# Side-chain replacements in a nanobody against ribosomal protein uS8z/uS8w

The target is the eukaryotic small ribosomal subunit protein uS8z/uS8w.

Target sequence: MVRISVLNDALKSMYNAEKRGKRQVMIRPSSKVIIKFLIVMQKHGYIGEFEYVDDHRSGKIVVELNGRLNKCGVISPRFDVGVKEIEGWTARLLPSRQFGYIVLTTSAGIMDHEEARRKNVGGKVLGFFY

Starting nanobody, numbered sequentially along the chain: QVQLQESGGGLVQAGGSLRLSCTTSGFTSSIIIMSWFRQAPGEEREFVGAIVLFLGKTDYADSVKGRFTISRDNAKNTFYLQMNSLKTEDTAVYYCAALAETRRDPGLLYMYWGQGTQVTVSS

Predicted structure:
Amino acid sequence: MVRISVLNDALKSMYNAEKRGKRQVMIRPSSKVIIKFLIVMQKHGYIGEFEYVDDHRSGKIVVELNGRLNKCGVISPRFDVGVKEIEGWTARLLPSRQFGYIVLTTSAGIMDHEEARRKNVGGKVLGFFY
Amino acid sequence: QVQLQESGGGLVQAGGSLRLSCTTSGFTSSIIIMSWFRQAPGEEREFVGAIVLFLGKTDYADSVKGRFTISRDNAKNTFYLQMNSLKTEDTAVYYCAALAETRRDPGLLYMYWGQGTQVTVSS
């Protein structure tokens, strides 16, 4: 049985819930990477509020959906990406240069590709949303 | 139907070489990443290497760097794992995997797996 990452499972759940018109989705287990990814999505208005819920296990996250999330996905394995290589990834994964976000894990934290470009830092490609 | 088929496995002596093939069919959209994994008996499946198809960028596990090379035949939907300087520790079932969009949910990425091919390295 092939294992899918917990981040991938979380994004798939959000995508499926959004497609069904749900106003909320529960994500479990929680993880630091999932929470940081959600922060980037929330920052750009693709999801509403979210809340960590202690279930005395690995935790849950309840995410409010606002109808703005069209697609999302995880890139596996995580490839190194320099600042100059970001354009290639946006061209392949995003619908246009001005719409959607690539999420990277960098030495300065998890951030979108616009922030990475502004900070002139590279990292590893984590996923995308739009 | 999406299919991945590995071939080229077999028995080889330590220090020898072997080339595995992975033929893909049924993908309606371009594959983003092709990967090779391996699994020895009683062990977890282990990453071997991968290629980002639209960039040509490759990455390899430390245990195989300099010995294994991933390549593709653009004309044949075929991806290769060239394995040189083989060691007994390389004995495993080798799987290819493709990260691609599904027809049903464009924009979602899924990992598709082949059935595996056995590689046995004898001393």
């Amino acid at each position: 049985m092939v294992r899918i990452s917990v981040l991938n499972d979380a994004l798939k759940s959000m995508y499926n819930a959004e497609k069904r018109g749900k106003r909320q989705v529960m994500i479990r287990p929680s993880s630091k990477v999932i929470i940081k990814f959600l922060i980037v999505m929330q920052k750009h208005g693709y999801i509403g509020e979210f809340e960590y819920v202690d279930d005395h296990r690995s935790g849950k996250i309840v995410v409010e959906l606002n109808g703005r999330l069209n697609k999302c996905g995880v890139i596996s394995p995580r490839f190194d990406v320099g600042v100059k290589e970001i354009e290639g990834w946006t061209a392949r994964l995003l619908p246009s240069r001005q719409f959607g976000y690539i999420v990277l894990t960098t030495s300065a934290g998890i951030m979108d590709h616009e922030e990475a470009r502004r900070k002139n830092v590279g990292g590893k490609v984590l996923g995308f949303f739009y | 139907q999406v299919q991945l088929q590995e071939s080229g496995g077999g028995l080889v002596q330590a220090g020898g070489s072997l080339r595995l093939s992975c033929t893909t069919s049924g993908f309606t959209s371009s594959i983003i990443i092709m990967s090779w994994f391996r699994q020895a008996p009683g062990e977890e499946r282990e990453f071997v290497g991968a290629i980002v198809l639209f960039l040509g960028k490759t990455d390899y596990a430390d245990s195989v760097k300099g010995r294994f090379t991933i390549s593709r035949d653009n004309a044949k939907n075929t991806f290769y794992l060239q394995m040189n300087s083989l060691k007994t520790e390389d004995t495993a079932v080798y799987y290819c995997a493709a990260l691609a969009e599904t027809r049903r949910d464009p924009g979602l990425l899924y990992m598709y797996w082949g059935q595996g091919t056995q590689v046995t390295v004898s001393s």

Every structure and every effect on binding described here comes from computation rather than experiment.

## 1. V52F+T58F

The V52F+T58F variant, modelled in complex with the target, is seemingly a far weaker binder than the starting design, which remains the parent. In that parent, Val52 of CDR2 rests against target Phe79 and Trp89, while Thr58 only grazes Phe79. The candidate cannot be placed reliably on the target. Two added rings may crowd this aromatic patch, although their effects cannot be separated.

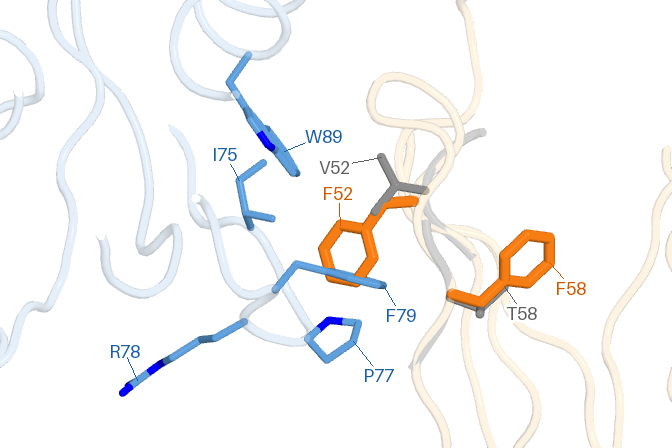
V52F+T58F is laid onto the parent's pose, with old side chains in gray, new ones in orange and target residues, including Phe79 and Trp89, in blue. The close-ups each come from a single predicted structure, whose polar contacts are dashed; only those that persist from model to model count as bonds in the text.

## 2. V52A+L55I+L108V

If V52A+L55I+L108V is engineered into this binder, the target is predicted to find it a looser partner. The parent, which is retained, sets Val52 against target Phe79 and Trp89, Leu55 against Trp89, and Leu108 of CDR3 against Tyr15. Shortening or reshaping these side chains plausibly leaves the rings less well covered, but the candidate's position is too uncertain to confirm this.

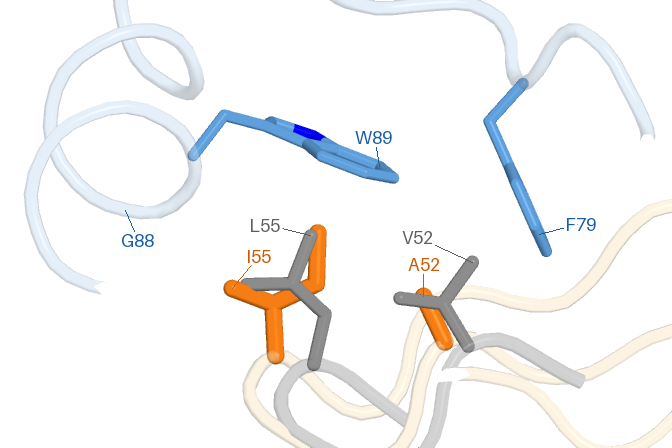
V52A and L55I are shown beside target Phe79, Gly88 and Trp89.

## 3. T102N+G107A

The predicted interaction between the target and the T102N+G107A variant benefits, and this candidate becomes the parent. In CDR3, Gly107 merely brushes target Lys71, Cys72 and Phe128, whereas Ala107 settles against Tyr15 and Lys71. Binder Glu101 also gains a salt bridge to target Lys71. Residue 102 makes no steady contact as either threonine or asparagine, but it could influence the loop's shape, so the gain belongs to the pair.

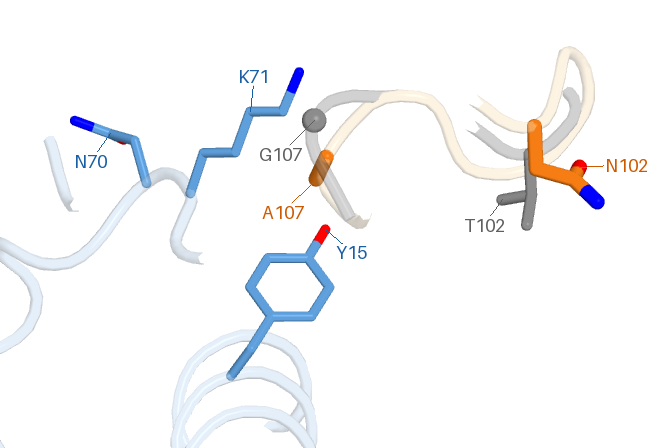
G107A and T102N are shown with target Tyr15, Asn70 and Lys71.

## 4. S35V+A50L+F54R

Modelled with the target, the S35V+A50L+F54R variant appears to bind far more weakly and is set aside. In the parent, Ser35 of CDR1 skims target Pro77, Ala50 of CDR2 meets Pro77 and Phe79, and Phe54 lies across Gly88, Trp89 and Arg92 on a target helix. No dependable arrangement emerges for the candidate. Leucine may be too large for position 50, and Arg54 would exchange an aromatic face for a positive charge near target Arg92.

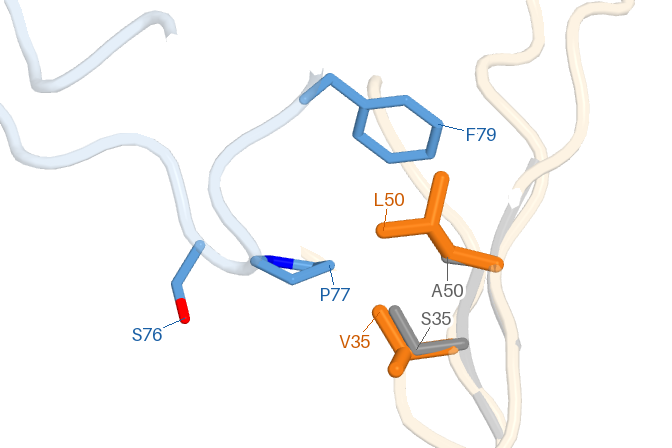
A50L and S35V are laid onto the parent's pose near target Ser76, Pro77 and Phe79.

## 5. I32W+L99Q+L108Y

With I32W+L99Q+L108Y built in, the binder is expected to be a much looser partner, so the parent stands. Its three aliphatic residues all touch the target: Ile32 at Arg92, Leu99 at Ile75, and Leu108 at Lys12 and Tyr15. The replacements introduce two bulky rings and a polar amide, any of which might disturb that fit. Their own contacts cannot be assigned with confidence.

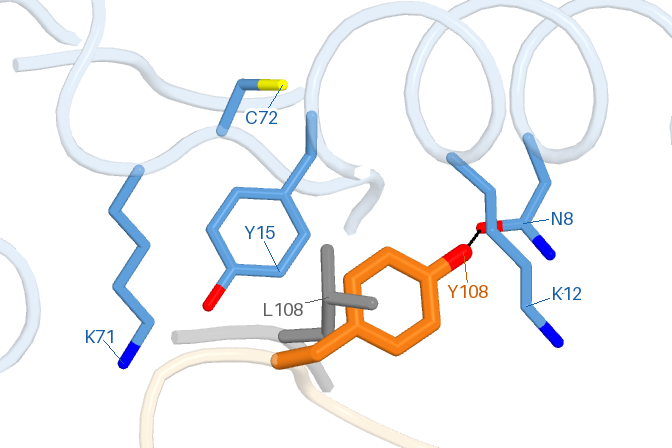
L108Y is shown among target Asn8, Lys12, Tyr15, Lys71 and Cys72.

## 6. D59E+E101D

The computed interaction between the target and the D59E+E101D variant suffers, and neither replacement is kept. Like the aspartate before it, Glu59 of CDR2 lies against target Phe79. It adds a hydrogen bond to the backbone of target Asp80, but brings its negative charge close to that acidic residue. Asp101 preserves the salt bridge to target Lys71, while binder Ile33 loses contact with target Pro77. Repulsion and lost packing may together outweigh the new bond.

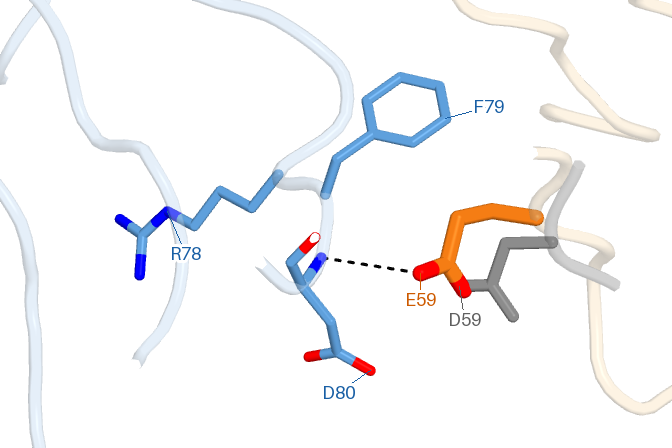
D59E is shown beside target Arg78, Phe79 and Asp80.

## 7. S30G+L99D+A107G

The S30G+L99D+A107G variant is, as modelled, a far weaker binder and is dropped. The parent has a backbone hydrogen bond from Ser30 to target Arg92, Leu99 against target Ile75, and Ala107 against target Tyr15 and Lys71. The candidate finds no well-defined position. A carboxylate beside the nonpolar Ile75 could be costly to desolvate, and the glycines may loosen CDR1 and CDR3.

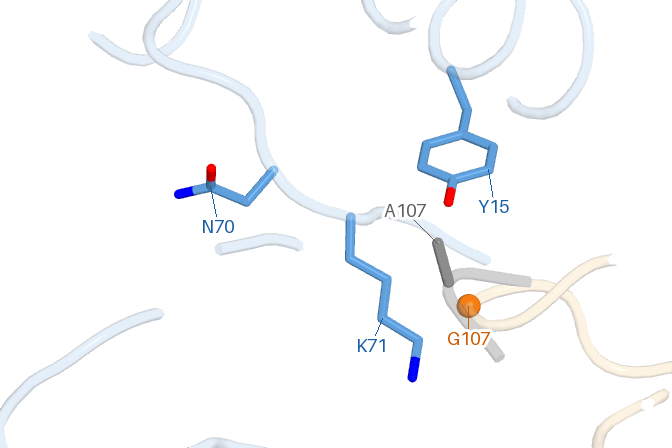
A107G is shown with target Tyr15, Asn70 and Lys71.

## 8. S30E+V52W+A107Q

If S30E+V52W+A107Q is introduced, the target is predicted to find the binder a far looser partner, leaving the parent unchanged. Each replacement enlarges a residue already in contact: Ser30 with target Arg92, Val52 with target Phe79 and Trp89, and Ala107 with target Tyr15 and Lys71. Without a trustworthy model of the complex, crowding remains an inference, though it agrees with candidate 1, which also has a ring at position 52.

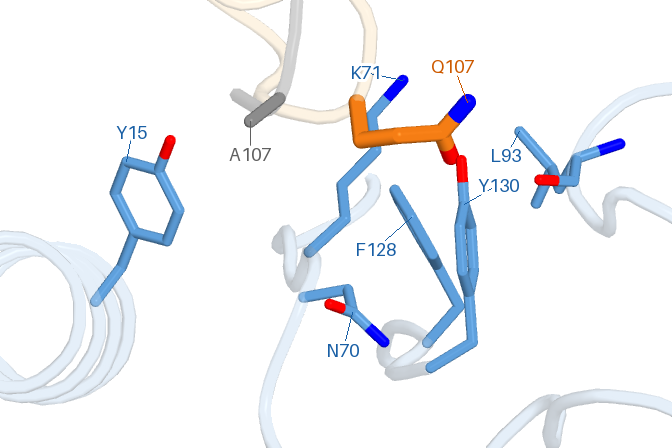
A107Q is laid onto the parent's pose amid target residues including Tyr15, Lys71, Phe128 and Tyr130.

## 9. V52L+D59R+R104E

The modelled interaction between the target and the V52L+D59R+R104E variant improves, and all three replacements are carried forward. Leu52 keeps valine's contacts with target Phe79 and Trp89, suggesting room for a slightly longer aliphatic chain, although binder Leu55 loses its contact with Trp89. Arg59 stays against target Phe79 and adds a hydrogen bond to the backbone of target Arg78. Residue 104 of CDR3 has no steady contact before or after. The new bond may help, but its share is not isolated.

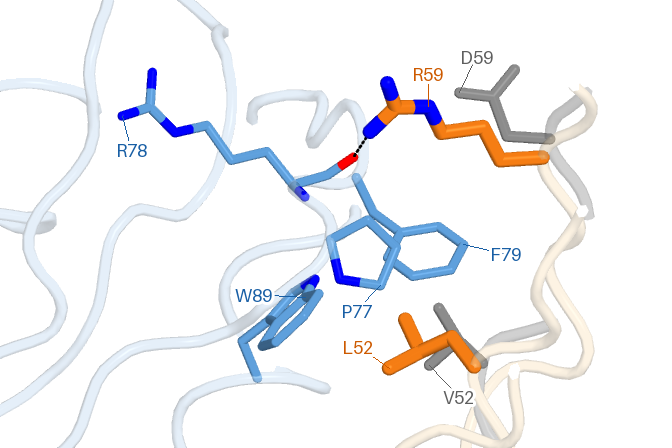
V52L and D59R are shown with target Pro77, Arg78, Phe79 and Trp89.

## 10. I32L+A107G

The I32L+A107G variant, modelled on the target, is seemingly a stronger binder and becomes the parent. Leu32 of CDR1 leans on target Arg92 as isoleucine does. Gly107 gives up alanine's packing and only skirts target Tyr15, Lys71 and Cys72, but binder Asp105 gains a hydrogen bond to Tyr15, perhaps because the loop can adjust. Alanine at 107 is thus dispensable here, which hints that the other replacements underlie the loss in candidate 7.

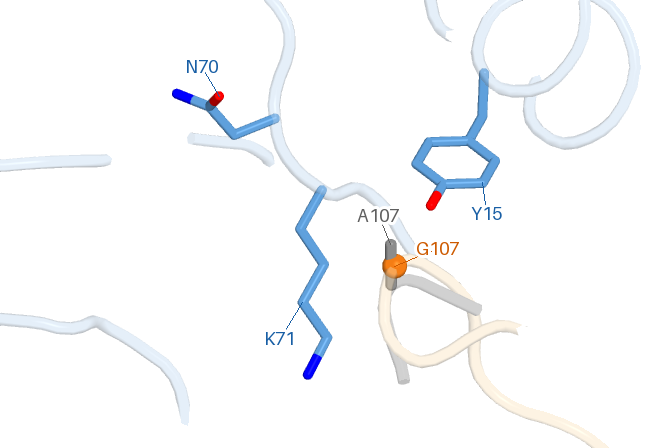
A107G is shown near target Tyr15, Asn70 and Lys71.

## 11. I51R+D105W

Engineering I51R+D105W into the binder is expected to give the target a much looser partner, and the parent is kept. Trp105 lies against target Tyr15 and Lys19 but lacks aspartate's hydrogen bond to Tyr15. Ile51 of CDR2 has a marginal contact with target Phe79, whereas Arg51 has no steady partner, and binder Phe54 loses its contact with target Gly88. The missing bond may matter, and because position 51 usually faces a nanobody's core, arginine there may also distort CDR2.

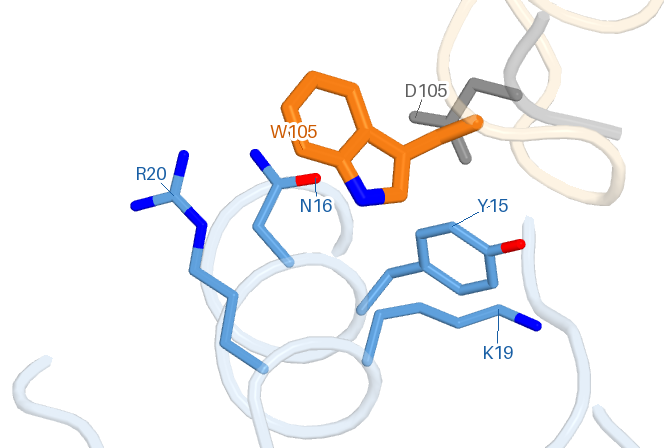
D105W is shown beside target Tyr15, Asn16, Lys19 and Arg20.

## 12. S30T+F54L

The predicted interaction between the target and the S30T+F54L variant suffers greatly, and the candidate is discarded. Both positions face the same target helix in the parent, where Ser30 makes a backbone hydrogen bond to Arg92 and Phe54 covers Gly88, Trp89 and Arg92. The new complex is too uncertain to inspect. Glycine leaves a shallow space on a helix that a flat ring may fill better than leucine, although the added branch of Thr30 could also be responsible.

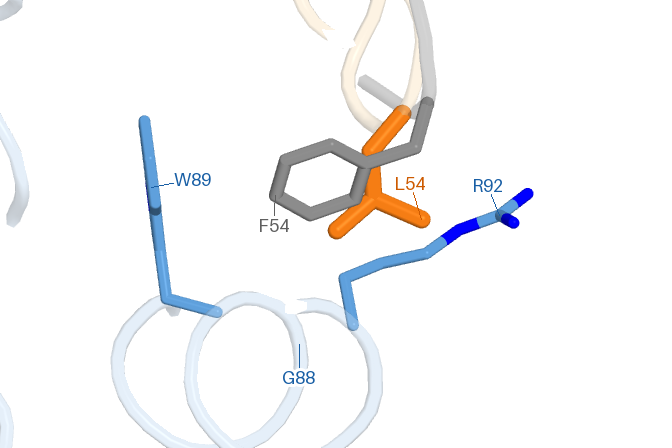
F54L is shown against target Gly88, Trp89 and Arg92.

## 13. A50R+F54I+L99T

In the model, the A50R+F54I+L99T variant seems a far weaker binder, and it is not adopted. In the parent, Ala50 sits on target Pro77, Phe54 spans target Gly88, Trp89 and Arg92, and Leu99 now only grazes target Val74 and Ser76. The candidate has no reliable binding geometry. An oversized residue at 50 and loss of the ring at 54 are plausible causes, both shared with candidate 4.

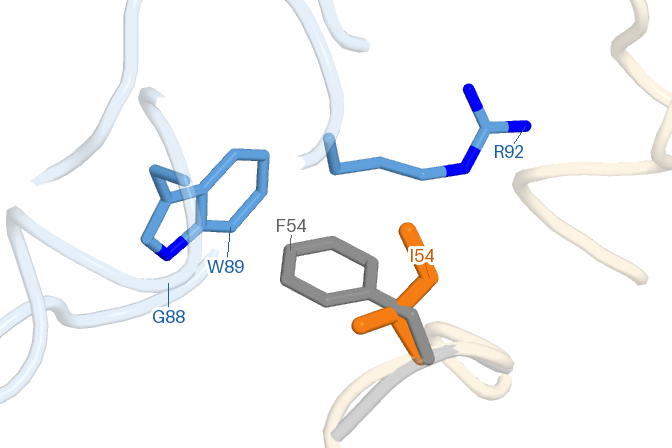
F54I is laid onto the parent's pose beside target Gly88, Trp89 and Arg92.

## 14. R59D+R103P+M111Q

If R59D+R103P+M111Q is engineered into this binder, the target is predicted to find it a tighter partner, and it becomes the parent. Asp59 exchanges arginine's contacts with target Arg78 and Phe79 for packing against Pro77. In CDR3, Pro103 lightly touches target Lys71, Leu93, Phe128 and Tyr130, where Arg103 has no steady contact, and Gln111 loses methionine's faint contact with target Ser76.

The binder also shifts on the target. Its Glu101 now lies along target Arg92 and forms a salt bridge with it, and its Leu55 meets target Glu85. In return, Ser30 loses its bond to target Arg92, Ile33 leaves target Pro77, and Lys57 leaves target Phe79. Proline may stiffen CDR3 in a useful shape, but the gain cannot be traced to one replacement.

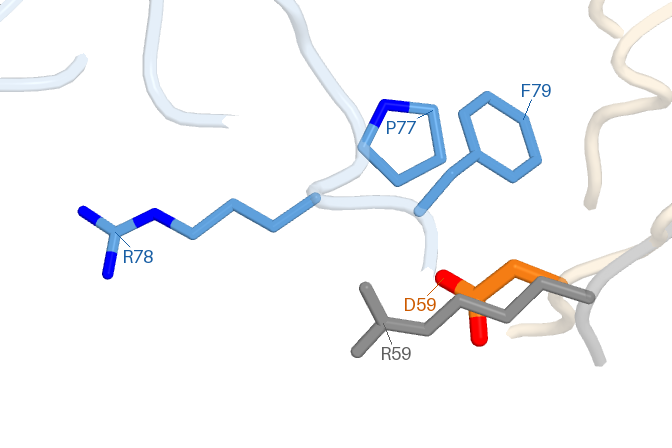
R59D is shown with target Pro77, Arg78 and Phe79.

## 15. A50W+F54H

The computed interaction between the target and the A50W+F54H variant suffers severely, so the parent is retained. Tryptophan replaces the small Ala50 against target Pro77, and histidine offers a smaller, more polar ring than Phe54 to target Gly88, Trp89 and Arg92. Crowding at the first site or poorer nonpolar coverage at the second could explain the loss, but no credible pose is available to distinguish them.

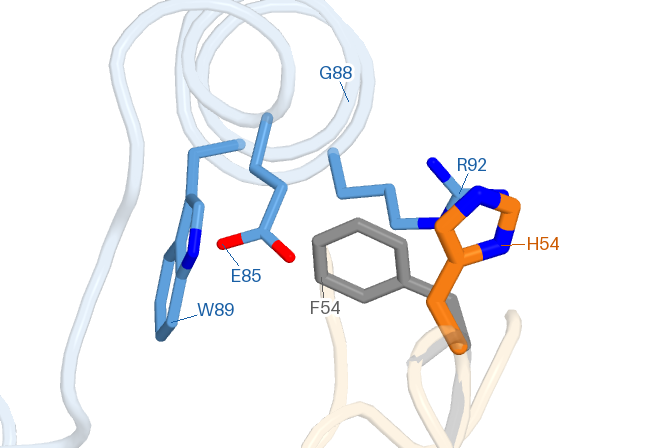
F54H is laid onto the parent's pose near target Glu85, Gly88, Trp89 and Arg92.

## The final design and the preferences of the target

Candidate 14 is the best design overall and is predicted to bind far better than the start, with a confidently modelled interface. It carries I32L+V52L+T102N+R103P+R104E+M111Q, positions 59 and 107 having returned to their original residues.

Final sequence: QVQLQESGGGLVQAGGSLRLSCTTSGFTSSILIMSWFRQAPGEEREFVGAILLFLGKTDYADSVKGRFTISRDNAKNTFYLQMNSLKTEDTAVYYCAALAENPEDPGLLYQYWGQGTQVTVSS

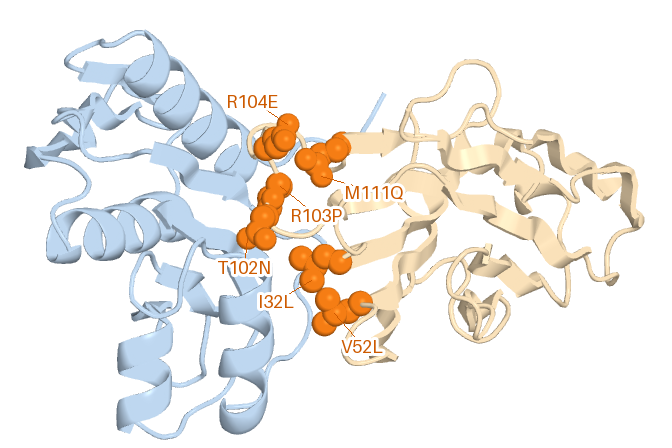
The whole final complex is shown with the target in pale blue, the binder in pale orange and side chains that differ from the start as orange spheres.

The predictions favor a closely fitted nonpolar surface over target Pro77, Phe79 and Trp89, supplied by binder Ile33, Phe47, a small Ala50 and a medium aliphatic residue such as Leu52. They also favor phenylalanine at 54, lying across target Gly88, Trp89 and Arg92.

Around this center, they favor complementary charges and backbone hydrogen bonds. Binder Lys57 pairs with target Glu85 and bonds to the backbone of target Asp80. Target Arg92 is met by the binder's aliphatic Leu32, acidic Glu101 and the backbone of Asn102. Further along CDR3, the backbone of Glu104 bonds to target Lys71, Pro106 rests among target Tyr15, Lys71, Cys72 and Phe128, and Leu109 and Tyr110 engage target Ser76.

The predictions disfavor large residues at binder position 50, rings or alanine at 52, replacement of Phe54, polar residues at 99, and a glutamate at 59 that approaches target Asp80. Each of these cautions rests on candidates with several replacements, so those that recur, at positions 50, 52, 54 and 99, deserve the most weight.